# A nanobody against a RelE/ParE toxin, substitution by substitution

A tryptophan projects from a helix of the target, its broad indole ring flanked by aliphatic side chains, with acidic residues and an arginine-bearing strand nearby. The target is a type II toxin-antitoxin system RelE/ParE family toxin from Phenylobacterium, possibly a single domain of it, and the binder is a nanobody. All structures and binding effects here are model predictions, so experiments might tell a different story.

Target sequence: MSWEVRRTRRAEADLVDIWIYIAADSPAAAERVILKLEAAEGRLAEFPEMAPLREDLLPGVRAWAVGDYLIFYRVEPDAVEILRILHGARDLDDLIGG

Starting nanobody: QVQLVESGGGLVQAGGSLRLSCAASGRTFNIILMGWFRQAPGKERDIVAAIMNFDGNTYYADSVKGRFTISRDNAKNTVYLQMNSLKPEDTAVYYCNALETFRGPGRLGGSWGQGTQVTVSS

The predicted pose of the binder on its target:
Amino acid sequence: MSWEVRRTRRAEADLVDIWIYIAADSPAAAERVILKLEAAEGRLAEFPEMAPLREDLLPGVRAWAVGDYLIFYRVEPDAVEILRILHGARDLDDLIGG
Amino acid sequence: QVQLVESGGGLVQAGGSLRLSCAASGRTFNIILMGWFRQAPGKERDIVAAIMNFDGNTYYADSVKGRFTISRDNAKNTVYLQMNSLKPEDTAVYYCNALETFRGPGRLGGSWGQGTQVTVSS
Repeated sequence: MSWEVRRTRRAEADLVDIWIYIAADSPAAAERVILKLEAAEGRLAEFPEMAPLREDLLPGVRAWAVGDYLIFYRVEPDAVEILRILHGARDLDDLIGG
Repeated sequence: QVQLVESGGGLVQAGGSLRLSCAASGRTFNIILMGWFRQAPGKERDIVAAIMNFDGNTYYADSVKGRFTISRDNAKNTVYLQMNSLKPEDTAVYYCNALETFRGPGRLGGSWGQGTQVTVSS
């Protein structure tokens, strides 16, 4: 049985930012990126420990690359909790400061 | 799935105002953003304005900043676009959009209304 996917409010804001940024040029491209990210979240729920730990960034946080994006998440007893979805490593201060 | 119904479009003289409404129904608890796009003849759809459901943060295209205001009535699951100081360049079909984040029988990425025509005459 797969784990539940939960997103923090910050991760939802990250998805909204990605949607708006891409959809300003191409709504079709934005849909494809959002679907790819959500498919990746589903895979993380199936295999919660498949991504390596990044304890150099935050305790217990794992990071998984999807194209130009990184999904940061934590494994909870019954869920994967998506903490952030960031473009490359350029927004690491938001993750650490958050 | 979410169903979106736009209203409030019409014909208006330059300098005038219109208020668009978009009512959402169905499985609305998965909506994280509602917004407006527009499509002028022969052009791609462009974003106009958007509002996040949880914190009410807003986004505006540069071309509409200061003239358009997006707002939300949470009790009615309805988003409004107040369009002031309208210009002929604002002539387009305006589409409501809702971004959903959990899978159901429909697609992720967005639900779209059928559109409402806004025509601004000089």

Numbering runs sequentially along each chain, without an antibody scheme. At the start, the nanobody's Ile32 and Leu33 (CDR1), Met52 and Tyr59 (CDR2) and Leu99 (CDR3) cover the target's Val16, Trp19 and Ile20, while framework residues Phe37 and Ile47 lie farther along that helix. Every substitution is in the nanobody, and each mutant is compared with the parent, meaning the best design so far.

## G109S and G110E

The G109S/G110E mutant ranks lower than the parent and has no reliable pose. Both CDR3 glycines graze target Glu31, and Gly109 also brushes target Trp19 and Ile34. Side chains may crowd this spot, and a glutamate could repel Glu31.

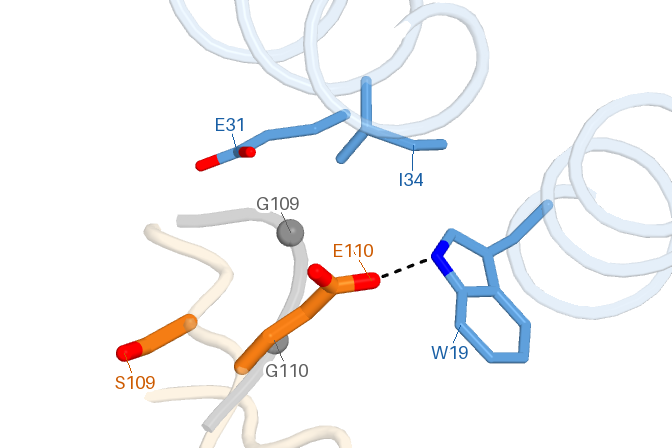
G109S and G110E near target Trp19, Glu31 and Ile34, with old side chains in gray, new ones in orange and target residues in blue. These views use one predicted model apiece and draw its polar contacts as dashes; the discussion ignores those that don't recur across predictions.

## L33Y and L99V

With L33Y and L99V, computed binding goes down and no convincing complex emerges. In the parent, both leucines rest against target Trp19, and Leu33 also meets target Val16 and Ile20. Enlarging one and shortening the other plausibly spoils a close hydrophobic fit.

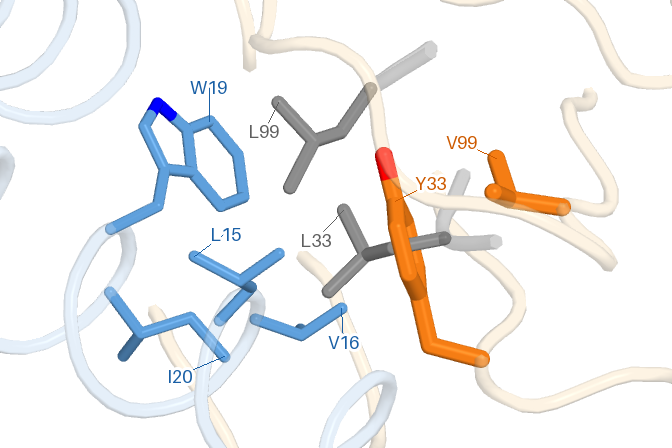
L33Y and L99V beside target Val16, Trp19 and Ile20.

## T101Y and G109S

Predicted binding is reduced by T101Y with G109S, and the placement is again uncertain. The parent's Thr101, in CDR3, hydrogen-bonds to target Arg7, and tyrosine would carry its hydroxyl much farther out. G109S has now appeared in two unsettled mutants, though never alone.

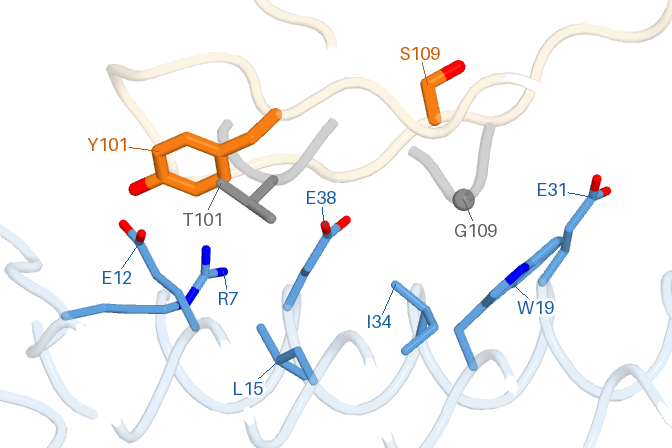
T101Y and G109S with target Arg7, Glu12, Trp19 and Glu31.

## F54I and G109I

F54I with G109I ranks lower, without a trustworthy pose. The mutant gives up the CDR2 ring that lies against target Arg9 and adds a branched side chain near target Trp19. Every replacement of Gly109 accompanies an uncertain complex, which suggests a need for glycine's small size or flexibility.

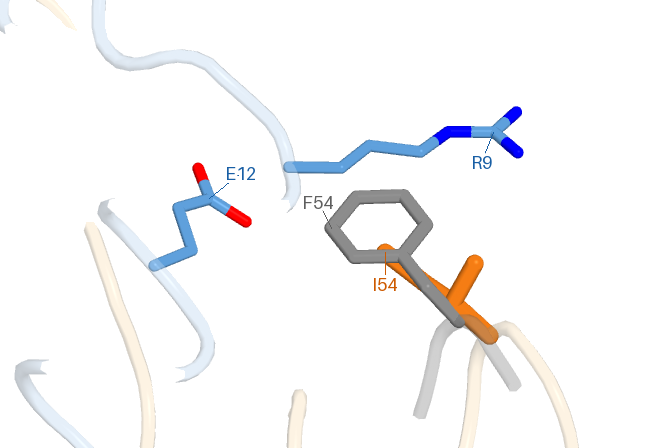
F54I near target Arg9 and Glu12.

## I32L and M52K

Computed binding goes up with I32L and M52K. Leu32 keeps isoleucine's contact with target Val16 and also reaches target Glu12. Where Met52 lay against target Ala13 and Val16, Lys52 lies along Val16 and Ile20 and forms a salt bridge with target Asp17. Lysine suits the edge of a hydrophobic patch, offering a hydrocarbon stem and a charged tip. The gain cannot be divided between the substitutions, and both pass into the new parent.

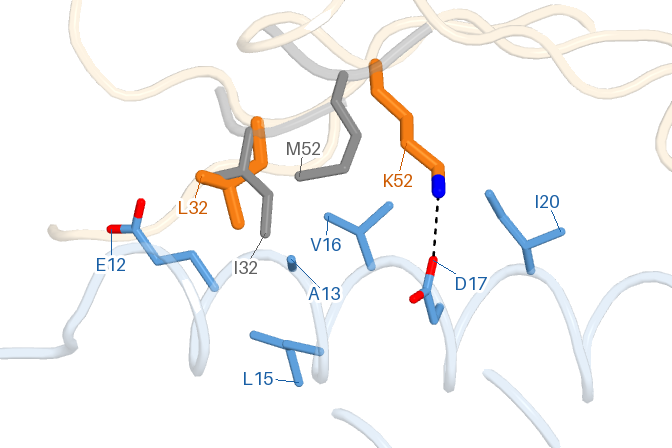
I32L and M52K against target Glu12, Val16, Asp17 and Ile20.

## L32K and L99W

The L32K/L99W mutant ranks lower and cannot be placed with confidence. Both parental leucines touch target Val16, with Leu32 also against target Glu12 and Leu99 against target Trp19. Lysine might pair with Glu12, but it brings charge close to a nonpolar surface, and tryptophan may be too large for position 99.

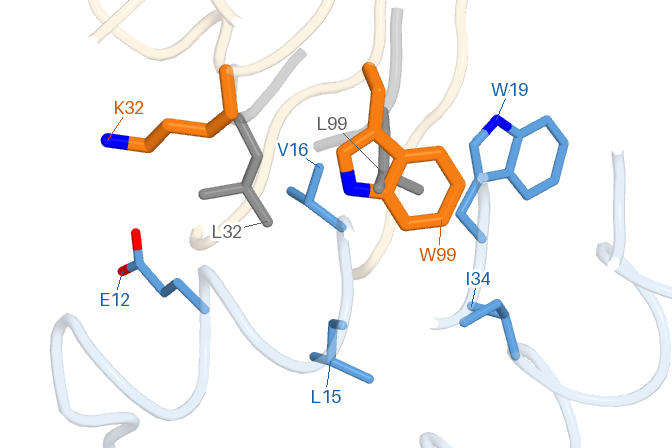
L32K and L99W around target Glu12, Val16 and Trp19.

## Y59R and P105T

Y59R and P105T reduce predicted binding. Tyr59 covers target Ile20, which arginine only skims, and CDR3 Thr105 loses proline's contact with target Glu38. The nanobody shifts, bringing framework Trp112 onto target Pro27 but breaking the hydrogen bond from its Thr101 to target Arg7. The new contact apparently does not repay the losses.

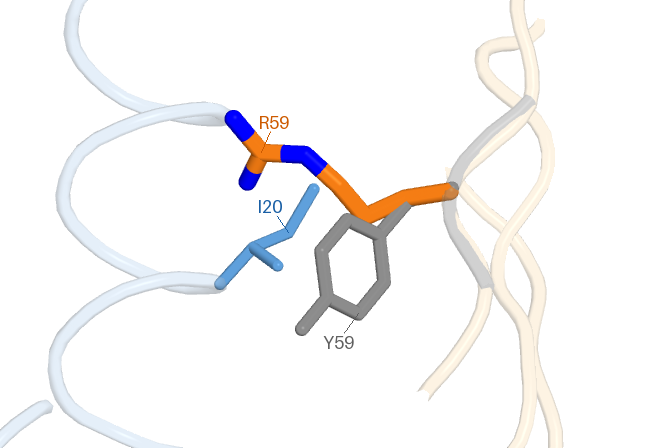
Y59R beside target Ile20, with the old binder superimposed on the new pose.

## P105Y and L108W

For P105Y with L108W, computed binding goes down. In CDR3, Leu108 only brushes target Glu31, whereas Trp108 lies against target Trp19, Glu31 and Ile34. Tyr105, however, loses the contact with target Glu38 and finds no lasting partner. Losing proline's constraint on the loop may matter here and in the previous mutant, but extra packing evidently does not guarantee a better rank.

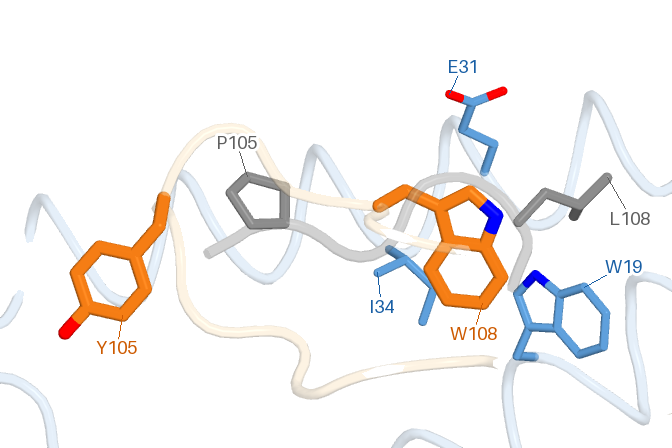
P105Y and L108W with target Trp19, Glu31 and Ile34, the old binder overlaid on the new pose.

## F54V and G104S

Predicted binding is essentially unchanged by F54V and G104S. In this parent, Phe54 only grazes target Arg9 and Glu12, and valine still grazes Arg9. CDR3 Gly104 has a faint contact with target Glu38 that serine lacks. Little seems to be at stake at either position in this pose, and the parent is kept.

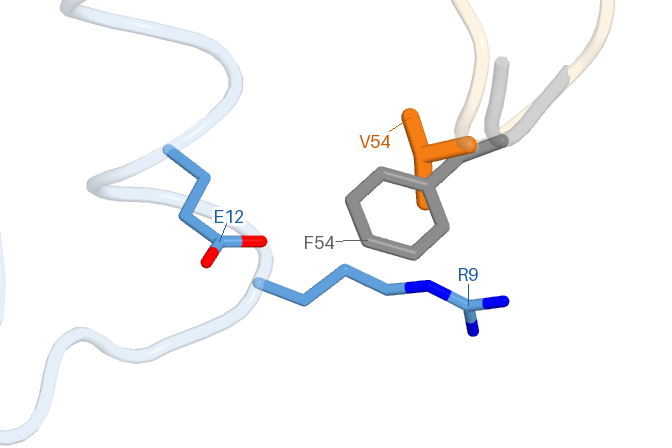
F54V near target Arg9 and Glu12.

## L33F and F54R

The mutant carrying L33F and F54R ranks lower. Phe33 retains target Val16 and Trp19 but loses Ile20. Arg54 gains a salt bridge to target Glu12, yet also presses against the like-charged target Arg9. The pose moves, and the nanobody's Ile47, Asn97 and Trp112 pick up target Ile20, Trp19 and Pro27, respectively. Charge repulsion or a poorer fit at position 33 could outweigh these additions.

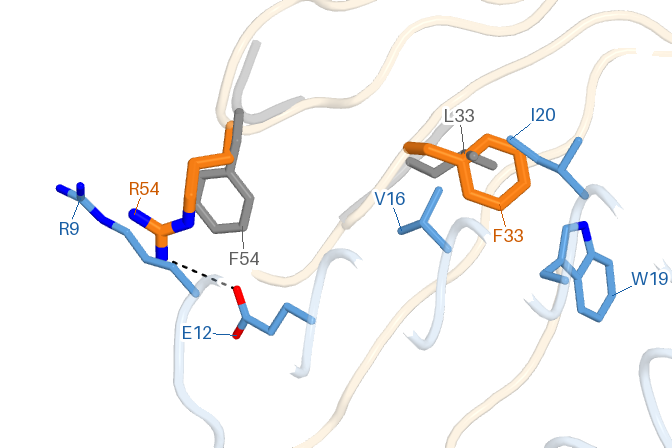
L33F and F54R among target Arg9, Glu12, Val16, Trp19 and Ile20.

## F102L and G110A

F102L with G110A improves predicted binding. CDR3 position 102 has no persistent target contact before or after. Gly110 has none in the parent either, but alanine's methyl group meets target Trp19 and Glu31, a small nonpolar addition where glutamate was tried earlier.

The pose also shifts. The nanobody's Asn97 now hydrogen-bonds to Trp19 and its Trp112 rests on that ring, while the backbone of its Gly106 replaces Thr101 as the partner of target Arg7. Closer enclosure of Trp19 is a plausible reason for the gain. Both substitutions are carried forward.

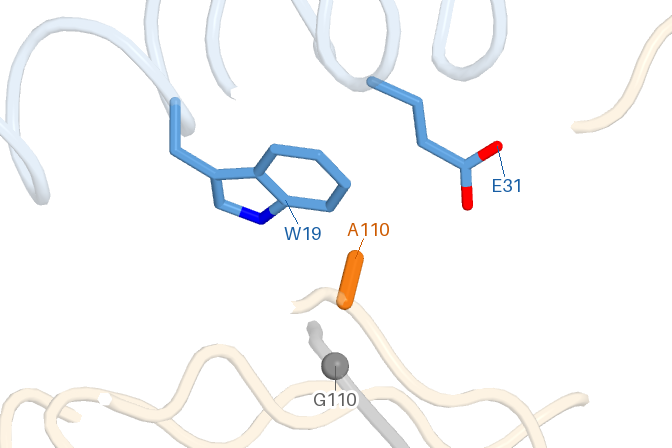
G110A against target Trp19 and Glu31.

## G106S and L108V

G106S with L108V ranks about level with the parent. Ser106 still hydrogen-bonds to target Arg7 and adds a contact with target Val5. Val108 keeps leucine's packing on target Arg7, Leu15 and Ile34, and adds packing and a backbone hydrogen bond to target Glu38. These modest changes appear tolerated, but neither is retained.

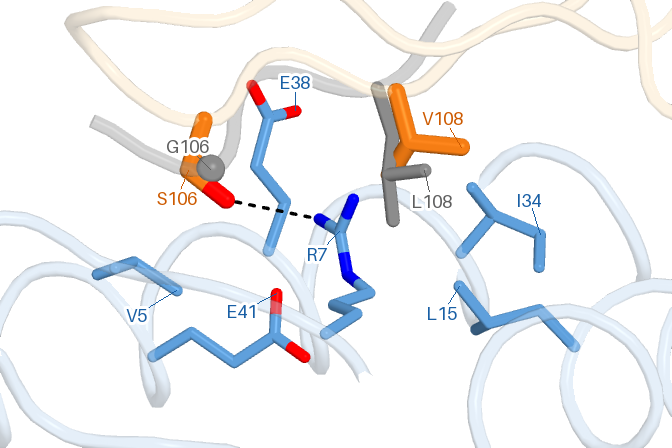
G106S and L108V with target Val5, Arg7, Leu15, Ile34 and Glu38.

## F54L and L99V

Computed binding goes down with F54L and L99V. Phe54 sits against target Arg9 in this parent, and leucine scarcely reaches it. Val99 keeps target Trp19 but loses Val16, suggesting that it is too short to span both. Elsewhere in CDR3, the Arg107 backbone gains a hydrogen bond to target Glu38 as Gly106 loses its bond to target Arg7.

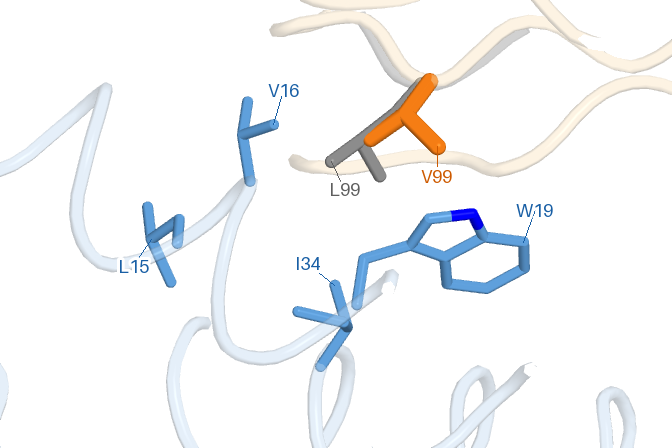
L99V beside target Leu15, Val16, Trp19 and Ile34.

## K52R and Y59W

Together, K52R and Y59W rank lower than the parent. Arg52 preserves both the packing on target Val16 and the salt bridge to target Asp17. Trp59 lies on target Ile20 as tyrosine does, and the nanobody's Ala50 joins it there. The contacts do not explain the decline.

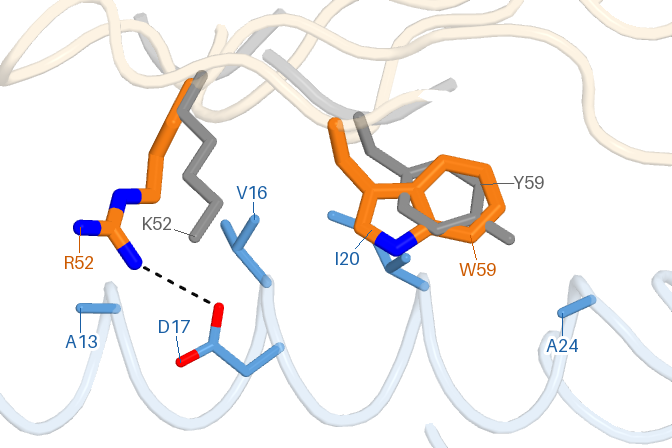
K52R and Y59W against target Val16, Asp17 and Ile20.

## F54L and Y59L

Predicted binding is reduced when F54L is paired with Y59L. Leu59 still meets target Ile20, but Leu54 loses the ring's contact with target Arg9. Both F54L mutants weaken that contact, hinting that it matters in the present pose, although F54V was tolerated in an earlier one.

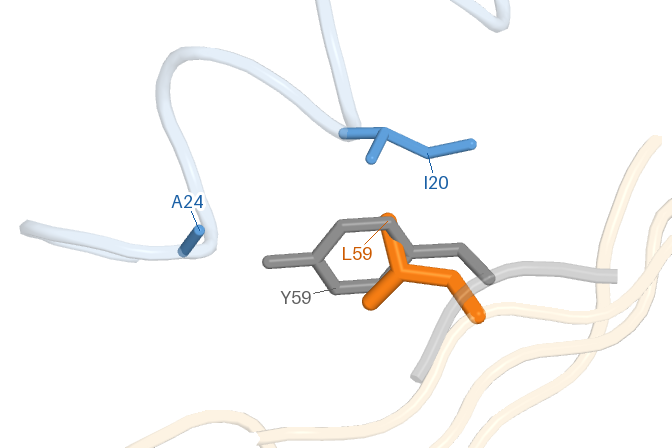
Y59L near target Ile20 and Ala24.

## N30S and T101S

N30S with T101S ranks higher. Position 30, in CDR1, makes no lasting target contact as either residue. Thr101 only skims target Arg7 and Glu12, whereas Ser101 hydrogen-bonds to both and nestles against Glu12. Dropping the methyl group may let the hydroxyl approach more closely.

Nearby in CDR3, the Leu102 backbone takes over the Arg7 hydrogen bond from Gly106, and Arg103 gains packing and a salt bridge with target Glu4. This points to position 101, though it is not changed alone. The mutant becomes the parent.

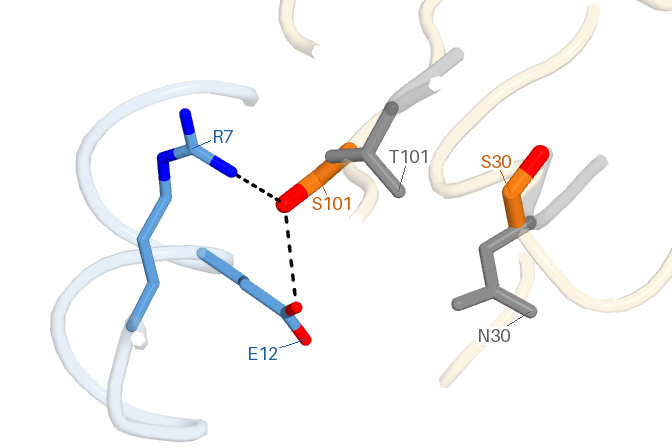
N30S and T101S, with target Arg7 and Glu12.

## S101H and G104L

With S101H and G104L, computed binding goes down. His101 keeps the hydrogen bond to target Glu12 but not to Arg7, and Leu104 loses glycine's backbone-to-backbone bond with target Val5. The nanobody's Asn97, Leu99 and Leu102 also lose interactions with target Trp19, Ile34 and Arg7, respectively. New bonds from its Gly106 to Arg7, and from its Arg107 and Leu108 to target Glu38, apparently fail to compensate.

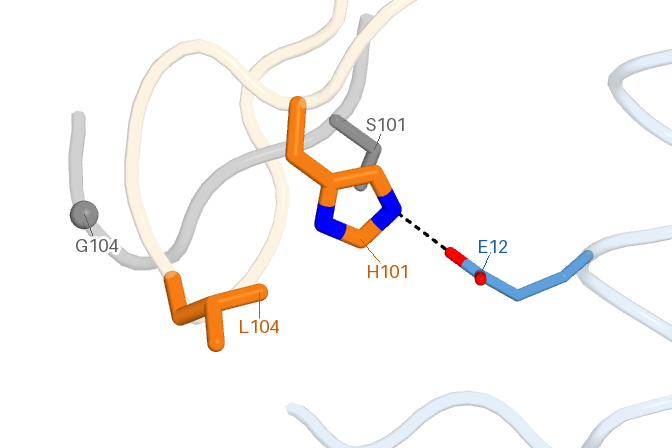
S101H and G104L with target Glu12, the old binder superimposed on the new pose.

## G104N and G106P

The G104N/G106P mutant ranks lower. Asn104 also loses the backbone bond to target Val5. Pro106 touches Val5 but, lacking an amide hydrogen, cannot donate a backbone bond as Gly106 presumably does to target Glu38. The nanobody's Leu108 gains a backbone bond to Glu38, while its Leu102 and Arg103 lose their hold on target Arg7 and Glu4. Glycine at 104, replaceable by serine in an earlier parent, may matter once the loop pairs with the strand.

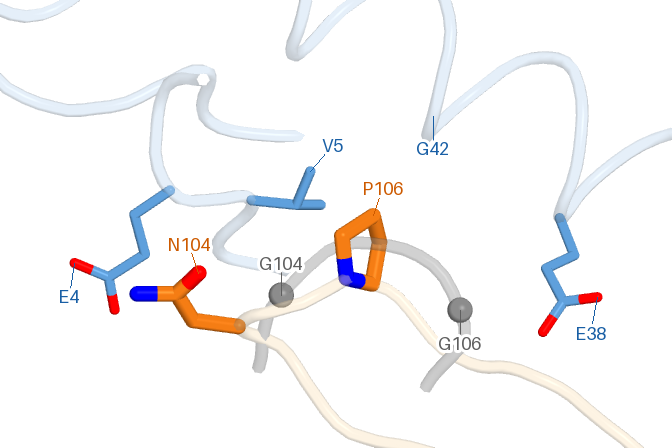
G104N and G106P near target Glu4, Val5 and Glu38.

## The resulting design

The best design overall is the N30S/T101S mutant, which also inherits I32L, M52K, F102L and G110A. It ranks far higher than the starting nanobody, and its interface is predicted with confidence.

Final nanobody: QVQLVESGGGLVQAGGSLRLSCAASGRTFSILLMGWFRQAPGKERDIVAAIKNFDGNTYYADSVKGRFTISRDNAKNTVYLQMNSLKPEDTAVYYCNALESLRGPGRLGASWGQGTQVTVSS

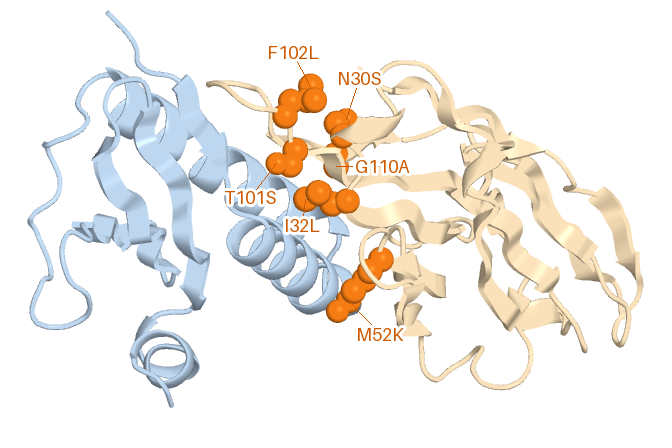
The whole final complex, with the target in pale blue, the binder in pale orange and side chains that differ from the start as orange spheres.

## What this target wants from a binder

The predictions favor a close hydrophobic fit around target Val16, Trp19 and Ile20. The nanobody supplies leucines at 32, 33 and 99, Tyr59 over Ile20, and Phe37, Ala110 and Trp112 around Trp19, with Asn97 hydrogen-bonding to the indole. At the rim, the favored design has Lys52 opposite target Asp17, Phe54 against target Arg9, and an aliphatic residue at 108 against target Leu15 and Ile34.

Along the target's strand, the predictions favor small side chains and backbone pairing in CDR3. The nanobody's Ser101 links target Arg7 and Glu12, its Leu102 and Gly104 backbones bind Arg7 and Val5, its Pro105 rests on Val5, and its Arg103 reaches Glu4.

They disfavor designs with aromatic rings at nanobody positions 33, 99 or 101, valine at 99, replacements of Tyr59, Pro105 or Gly109, or a larger residue at 104 once it pairs with the strand. Like charges facing target Arg9 or Glu31 also look best avoided. Because the substitutions come in pairs, each of these preferences remains an inference about predicted binding.